An antibody Fv against a RelE/ParE family toxin

The starting design was an antibody Fv that sat against a type II toxin-antitoxin system RelE/ParE family toxin from Mammaliicoccus sciuri, touching it with both chains.

Starting design: VH: EVQLQQSGPELVQPGASVKISCKTSGYNFKLHVRHWVKQSHGKSLEWIGGILQLFNRTSYKQSFKDKATLTVDKSSSTAYMELNSLTSEDSAVYYCATINFEYWGQGTLVTVSA VL: DILLTQSPAILSVSPGERVSFSCRASQSVFSFLHWFQQRINGSPRLLIEYASKLRSGIPSRFSGSGSGTDFTLTINSVESEDIADYYCQQYYSPTLTFGSGTKLEIK

Target: MRVYIEIVNKDLEKIRKSNSSTRNSVFGHISYLEGAGTEVRRPKADKVEKDIWELRPKKYRILYTYINNEAYLLVVFKKSGNKIPTKELELARKRLETLK

A model of the two together, with the target as the first chain:
Amino acid sequence: MRVYIEIVNKDLEKIRKSNSSTRNSVFGHISYLEGAGTEVRRPKADKVEKDIWELRPKKYRILYTYINNEAYLLVVFKKSGNKIPTKELELARKRLETLK
Amino acid sequence: EVQLQQSGPELVQPGASVKISCKTSGYNFKLHVRHWVKQSHGKSLEWIGGILQLFNRTSYKQSFKDKATLTVDKSSSTAYMELNSLTSEDSAVYYCATINFEYWGQGTLVTVSA
Amino acid sequence: DILLTQSPAILSVSPGERVSFSCRASQSVFSFLHWFQQRINGSPRLLIEYASKLRSGIPSRFSGSGSGTDFTLTINSVESEDIADYYCQQYYSPTLTFGSGTKLEIK
Repeated sequence: MRVYIEIVNKDLEKIRKSNSSTRNSVFGHISYLEGAGTEVRRPKADKVEKDIWELRPKKYRILYTYINNEAYLLVVFKKSGNKIPTKELELARKRLETLK
Repeated sequence: EVQLQQSGPELVQPGASVKISCKTSGYNFKLHVRHWVKQSHGKSLEWIGGILQLFNRTSYKQSFKDKATLTVDKSSSTAYMELNSLTSEDSAVYYCATINFEYWGQGTLVTVSA
Repeated sequence: DILLTQSPAILSVSPGERVSFSCRASQSVFSFLHWFQQRINGSPRLLIEYASKLRSGIPSRFSGSGSGTDFTLTINSVESEDIADYYCQQYYSPTLTFGSGTKLEIK
């Protein structure tokens, strides 16, 4: 499945400069999404709400959506607890609406 | 069918500016003009910059930061690239392309006369 | 900037032969690499996305492989219509770069 990363390039740039373990985990999960498409499974991915999914790499979370058999990364943020921060979900919803 | 239609060839004098247009026939995010690329005669492709106007982002390759200005007119679905202070080194074919380089314009030849 | 080195600069092969194009990145781009074909007087055409995914409508004789720093585009059985320049392009970095290109000649 084609995965679009351009929306989150600024956040990914920070990760590109991080240690190799974190970088490989994050970009490895993006590759996992490309290969698995809609057949993603825990613990690597999970559904968050209608039209918003998450990838679960080391130290980070990636919110994304599926549109017409393609995946769009919407938000990348550093995990700081068990819950997705409200502001990150709101940003993901706003960006999703922009894509429609 | 997706079509990116670029403005026609330009013959200009050194020191002048040109503004190249690129119109898309579509509304959706995939069809928005995202990238501009330079190709000098018989040479490789060079990325100039990209614009993601819906997310308030414009980025340039460092060597083009003071040469090119990328804008979008959403109401007409037209992207623009302005090249300033032209020299003979700016003579090239210029392409626009969509987000994944899936669709390309036909190219615009810019010739800067000696 | 991530440098993409394509080798050789020119490939000259007979029709029906298998040919491989090499692209090497100055640092890992994972699989964030495209391959393009550009025929004379034409615009670039996306052949392979994400290192190995053949775009719809591209002949199955084209394939891509590799990850990290070393990538290969392969044509299993070259046809006369394949005369073109071939470019790799990385999109891992927000500053996008293209390779120097490889010209394919049929003889």

Numbering runs sequentially along each chain, and binder residues are marked heavy or light. The heavy chain lay along the target's N-terminal stretch, from R2 to I7, and reached its C-terminal helix at R95, T98 and L99. The light chain covered a helical face of the target that included R16, F27 and E34.

All structures and binding changes described here are a computational model's predictions, not experimental observations. Each mutant was made from the running best and compared with it.

1. The first mutant combined heavy F55I and heavy E102Y. Heavy F55 had rested against target I7, R95 and T98, while heavy E102 had formed a salt bridge with target R2. Predicted affinity decreased relative to the running best. The isoleucine no longer reached target T98, the tyrosine found no steady partner, and heavy K30 lost its salt bridge to target E70. Losing either the ring or the negative charge could have been responsible.

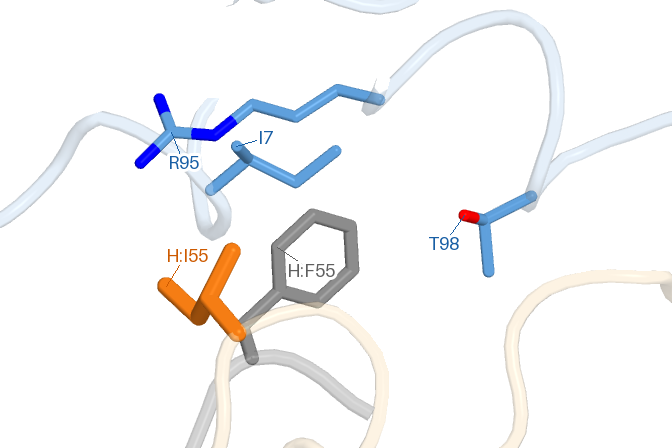
Heavy F55I beside target I7, R95 and T98, with the old side chain gray, the new one orange and target residues blue. Only one of the repeated predictions is pictured each time, with dashes for its possible hydrogen bonds; the text follows the consensus of the predictions, so the two can differ.

2. Light F30L replaced a CDR-L1 ring that had lain against target R23, N24 and F27. The predicted outcome was a loss of affinity. Leucine kept only the contact with target F27, which suggested that a smaller, branched hydrophobic group could not span this helical patch as a flat ring did.

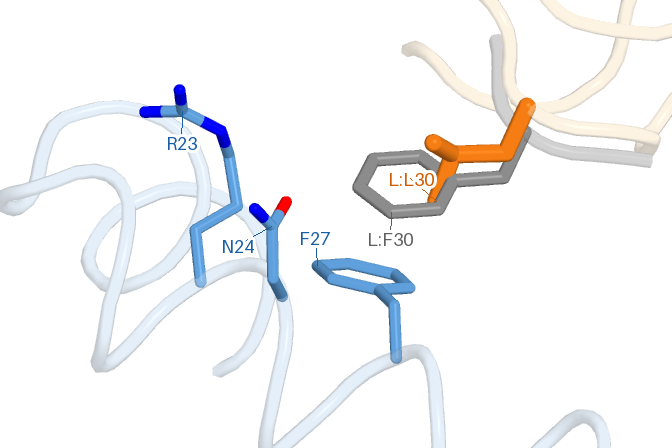
Light F30L with target R23, N24 and F27.

3. Heavy R34H came with heavy L54Y. The arginine had formed a salt bridge with target E6, and the leucine had touched target T98. Under these substitutions, the interface was predicted to become much weaker. The tyrosine reached target I7 and hydrogen-bonded to T98, but the histidine made no lasting contact, and the bridge from heavy K30 to target E70 also disappeared. The lost charge pairs may have outweighed the gains, though neither substitution was tested alone.

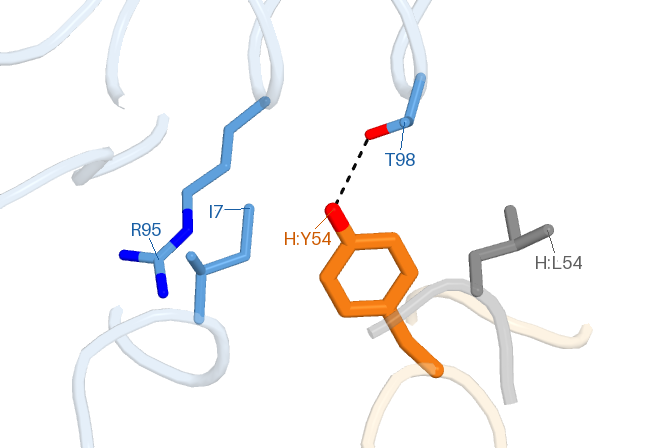
Heavy L54Y with target I7, R95 and T98.

4. Heavy L52G removed a CDR-H2 side chain that had leaned on target I7. This mutant was expected to bind far less avidly than the running best. The model could not place it reliably on the target. Glycine offers no hydrophobic side chain and frees the backbone, so both the contact and the loop's shape may have suffered.

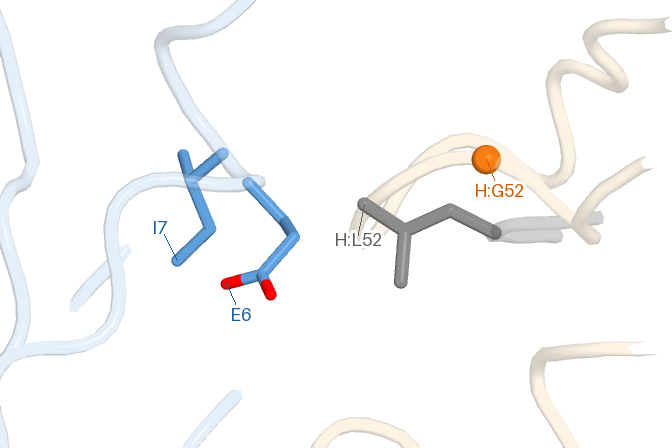
Heavy L52G with target E6 and I7.

5. Light F30Y added a hydroxyl to the ring that touched target R23, N24 and F27. Predicted binding went up, and this mutant became the running best. Tyrosine preserved those contacts and added a hydrogen bond to target N24. The patch apparently suited an aromatic ring with a polar tip that could meet the asparagine's amide.

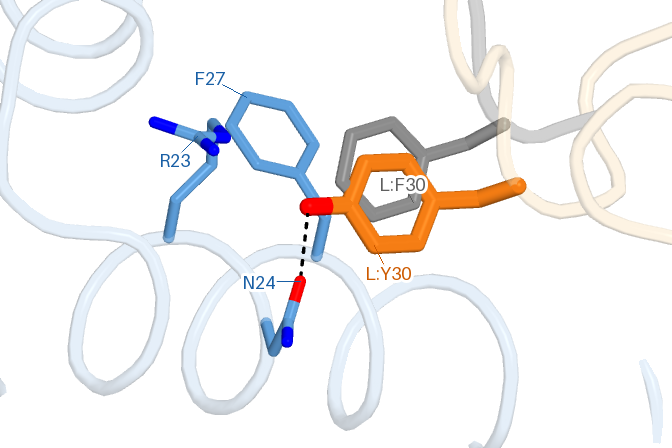
Light F30Y with target R23, N24 and F27.

6. Light Y30E exchanged that tyrosine, with its ring contacts and its bond to target N24, for glutamate. Computed affinity decreased sharply relative to the running best. No dependable binding arrangement emerged. Although target R23 offered a positive charge nearby, a flexible acid was probably a poor substitute for a ring beside target F27.

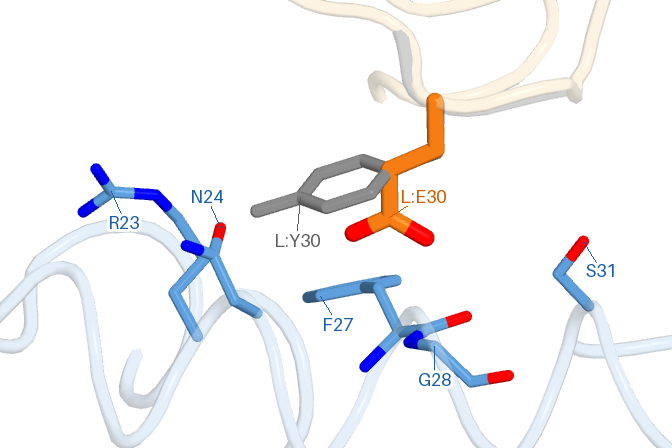
Light Y30E laid onto the earlier design's pose, with target R23, N24, F27, G28 and S31.

7. Heavy N100H changed a CDR-H3 residue that, in the running best, sat against target R2 and Y4. The prediction was a gain of affinity, and the substitution was carried forward. Histidine kept both neighbors and hydrogen-bonded to the backbone of target V3, while light S31 gained a bond to target S31. The imidazole ring plausibly helped by lying against side chains while presenting a nitrogen to the main chain.

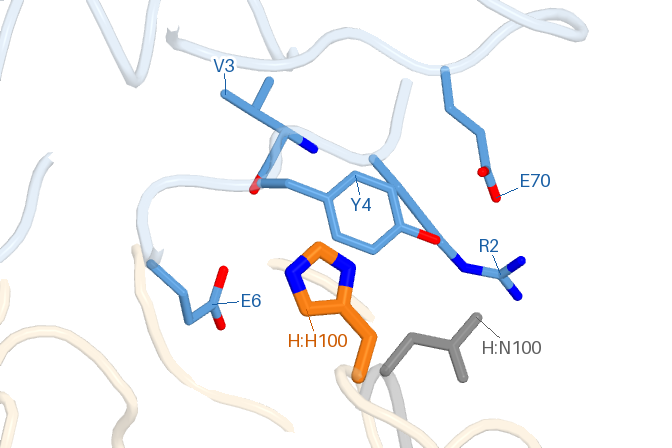
Heavy N100H with target R2, V3, Y4, E6 and E70.

8. Heavy R57I replaced a CDR-H2 arginine that had hydrogen-bonded to the backbone of target E6. With this substitution, the modelled interface became weaker. Isoleucine only grazed target E6 and I7, and light S31 lost its bonds to target S31 and E34. A short nonpolar side chain could not supply the arginine's hydrogen bond, and new contacts from heavy L54 to target T98 and L99 apparently did not compensate.

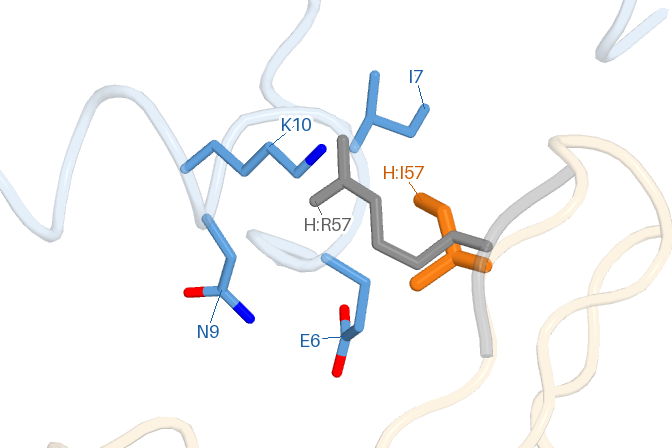
Heavy R57I with target E6, I7, N9 and K10.

9. Light S31N was paired with light P94E. The serine had hydrogen-bonded to target S31 and E34, and the CDR-L3 proline had rested on target E13 and R16. The mutant was predicted to bind less avidly than the running best. Asparagine kept only the bond to target S31, while glutamate left target R16 and put its negative charge beside target E13. Repulsion was a plausible cause, although the two substitutions were not separated.

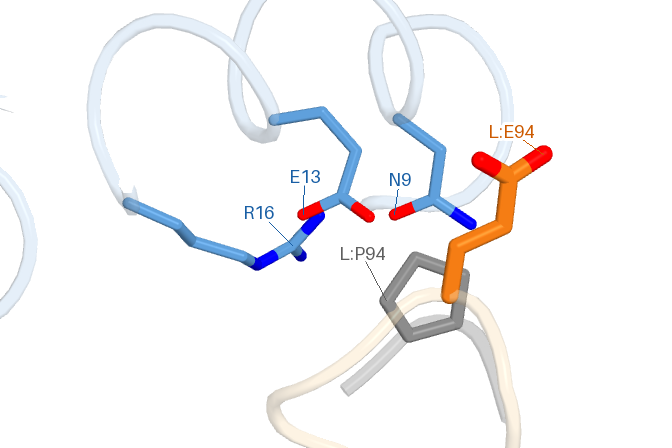
Light P94E with target N9, E13 and R16.

10. Heavy L31A came with light Y92Q. The leucine had only brushed target Y4, Y72 and L99, while the tyrosine had lain against target R16 and F27 and bonded to R16 through a backbone atom. Predicted binding fell steeply against the running best. The mutant had no trustworthy placement from which to read contacts. Removing the ring beside target F27 seemed the likelier cause, but the alanine could have contributed.

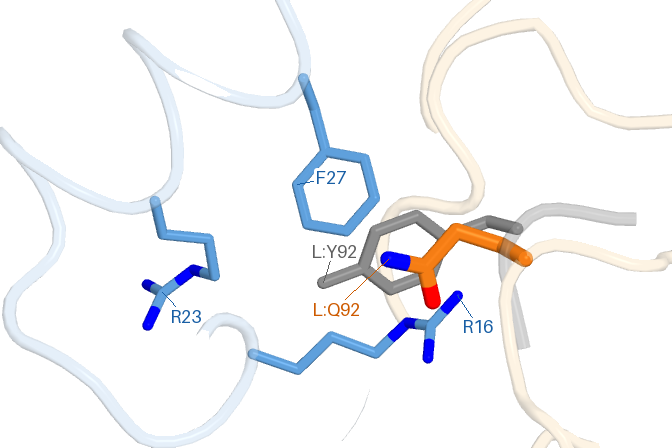
Light Y92Q with target R16, R23 and F27.

11. Light P94G, made alone, replaced the proline that touched target E13 and R16. Modelled affinity decreased greatly relative to the running best. Glycine hardly reached either residue, and hydrogen bonds from light S31 and light Y50 to the target were lost. Proline may have both filled this spot and stiffened CDR-L3, which would fit the glutamate mutant too.

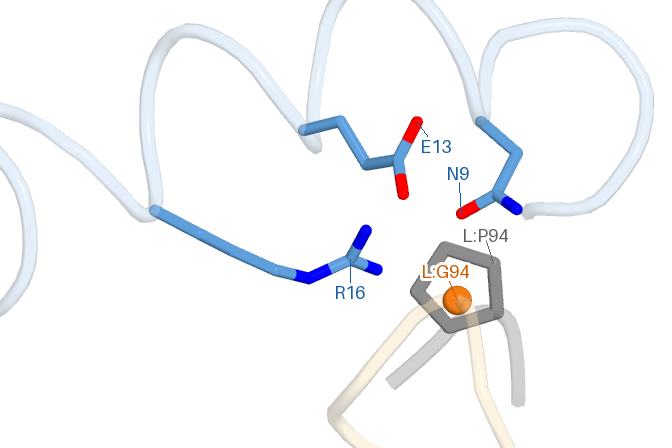
Light P94G with target N9, E13 and R16.

12. Light Y50R altered a CDR-L2 tyrosine that had contacted target M1 and E34 and hydrogen-bonded to the M1 backbone. The computed outcome was a loss of affinity. Arginine touched only target E34, without forming a salt bridge, and light S31 lost its bond to that glutamate. The ring's shape probably mattered more here than a complementary charge.

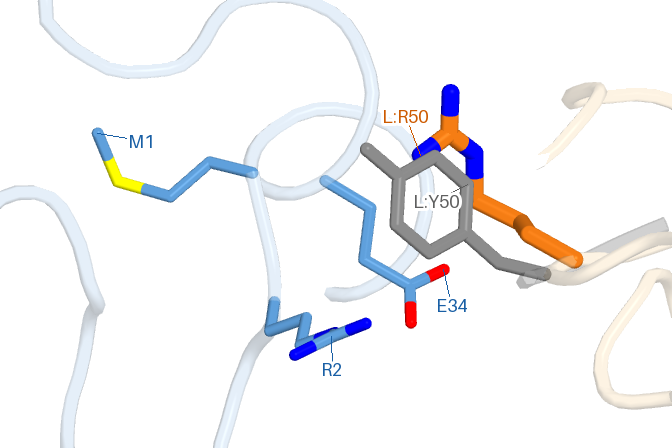
Light Y50R with target M1, R2 and E34.

13. Heavy I99T was combined with light S31N. The isoleucine had sat against target Y4 and E6, and the serine had bonded to target S31 and E34. Under this pair, the interface was predicted to be neither stronger nor weaker, so the running best stayed. Asparagine kept the serine's partners, but threonine lost target E6, and heavy E102 lost its salt bridge to target R2. New contacts from heavy H32 to target Y4 and heavy V33 to target E6 may have balanced those losses.

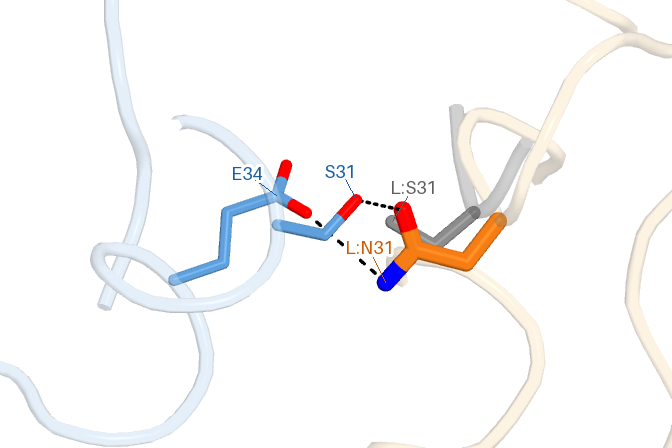
Light S31N with target S31 and E34.

14. Light S31N was next combined with light Y91S. The serine had hydrogen-bonded to target S31 and E34, and the CDR-L3 tyrosine had also bonded to target E34. This mutant was expected to bind more avidly than the running best, and both substitutions were carried forward. Light N31 kept the bonds at its position, while light S91 merely skimmed target I5. Light K53 gained a bond to the backbone of target E34, and light Y50 moved from target M1 to R2 and the V3 backbone. Removing the bulky ring may have let CDR-L2 settle differently, but the credit belonged to the pair.

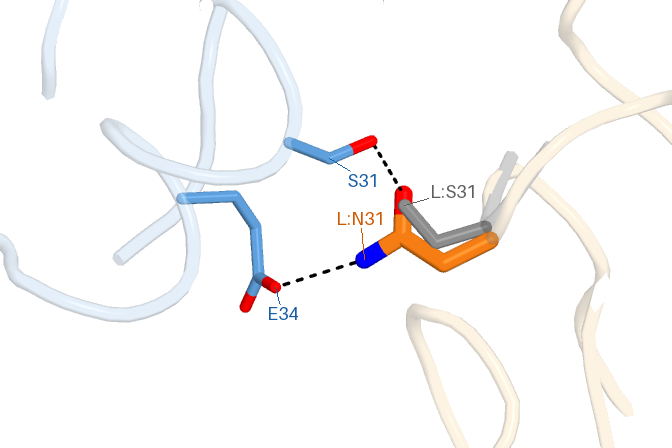
Light S31N with target S31 and E34.

15. Light S91W and light Y92W put adjacent tryptophans into CDR-L3. The serine had scarcely met target I5, and the tyrosine had lain against target R16 and F27. Predicted binding went down against the running best. Light W91 now pressed on target I5 and light W92 extended to target R23, but light K53 lost its hold on target E34. The added bulk may have disturbed CDR-L2, since the local contacts alone did not explain the decline.

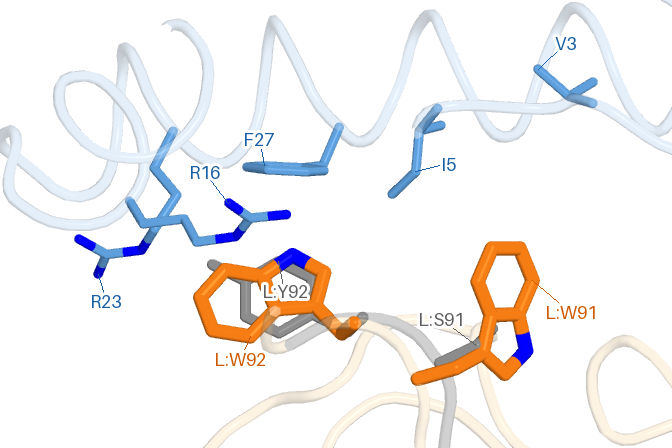
Light S91W and light Y92W with target V3, I5, R16, R23 and F27.

The best design overall was mutant 14, which carried heavy N100H and light F30Y, S31N and Y91S. It was predicted to bind far better than the start, and its interface was modelled with confidence.

Final design: VH: EVQLQQSGPELVQPGASVKISCKTSGYNFKLHVRHWVKQSHGKSLEWIGGILQLFNRTSYKQSFKDKATLTVDKSSSTAYMELNSLTSEDSAVYYCATIHFEYWGQGTLVTVSA VL: DILLTQSPAILSVSPGERVSFSCRASQSVYNFLHWFQQRINGSPRLLIEYASKLRSGIPSRFSGSGSGTDFTLTINSVESEDIADYYCQQSYSPTLTFGSGTKLEIK

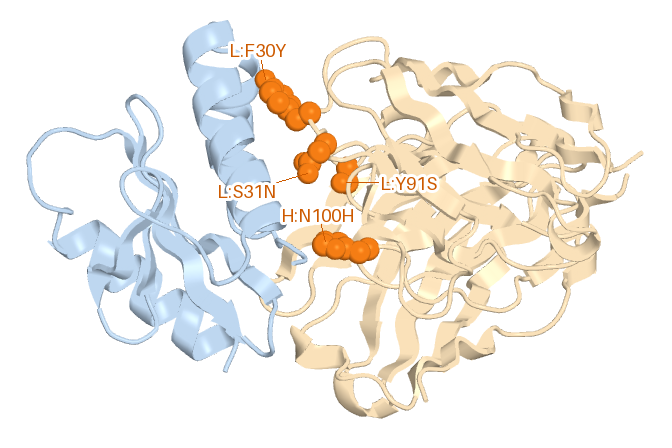
The whole final complex, with the target pale blue, the binder pale orange and side chains that differ from the start as orange spheres.

On the target's helical face, the predictions favored aromatic rings around F27. Tyrosine was the best residue tried at light 30, where it also bonded to target N24, and light F32 and Y92 completed the cluster. Light 94 was best left as proline, beside target R16. Around target S31 and E34, they favored light Y50 and K53, with asparagine at light 31 paired with a small serine at light 91.

Along the target's N-terminal stretch, they favored histidine at heavy 100 against target R2 and Y4, leucine at heavy 52, and arginine at heavy 57 for bonding to the backbone. Heavy F55 linked target I7 to the C-terminal helix, while the acidic heavy E102 and light E49 paired with target R2.

The predictions argued against glycine at heavy 52 or light 94, and against giving up the rings at light 30 and 50. Less certainly, because the evidence came from paired substitutions, they also disfavored replacing heavy R34, placing an acid beside target E13, and crowding CDR-L3 with tryptophans.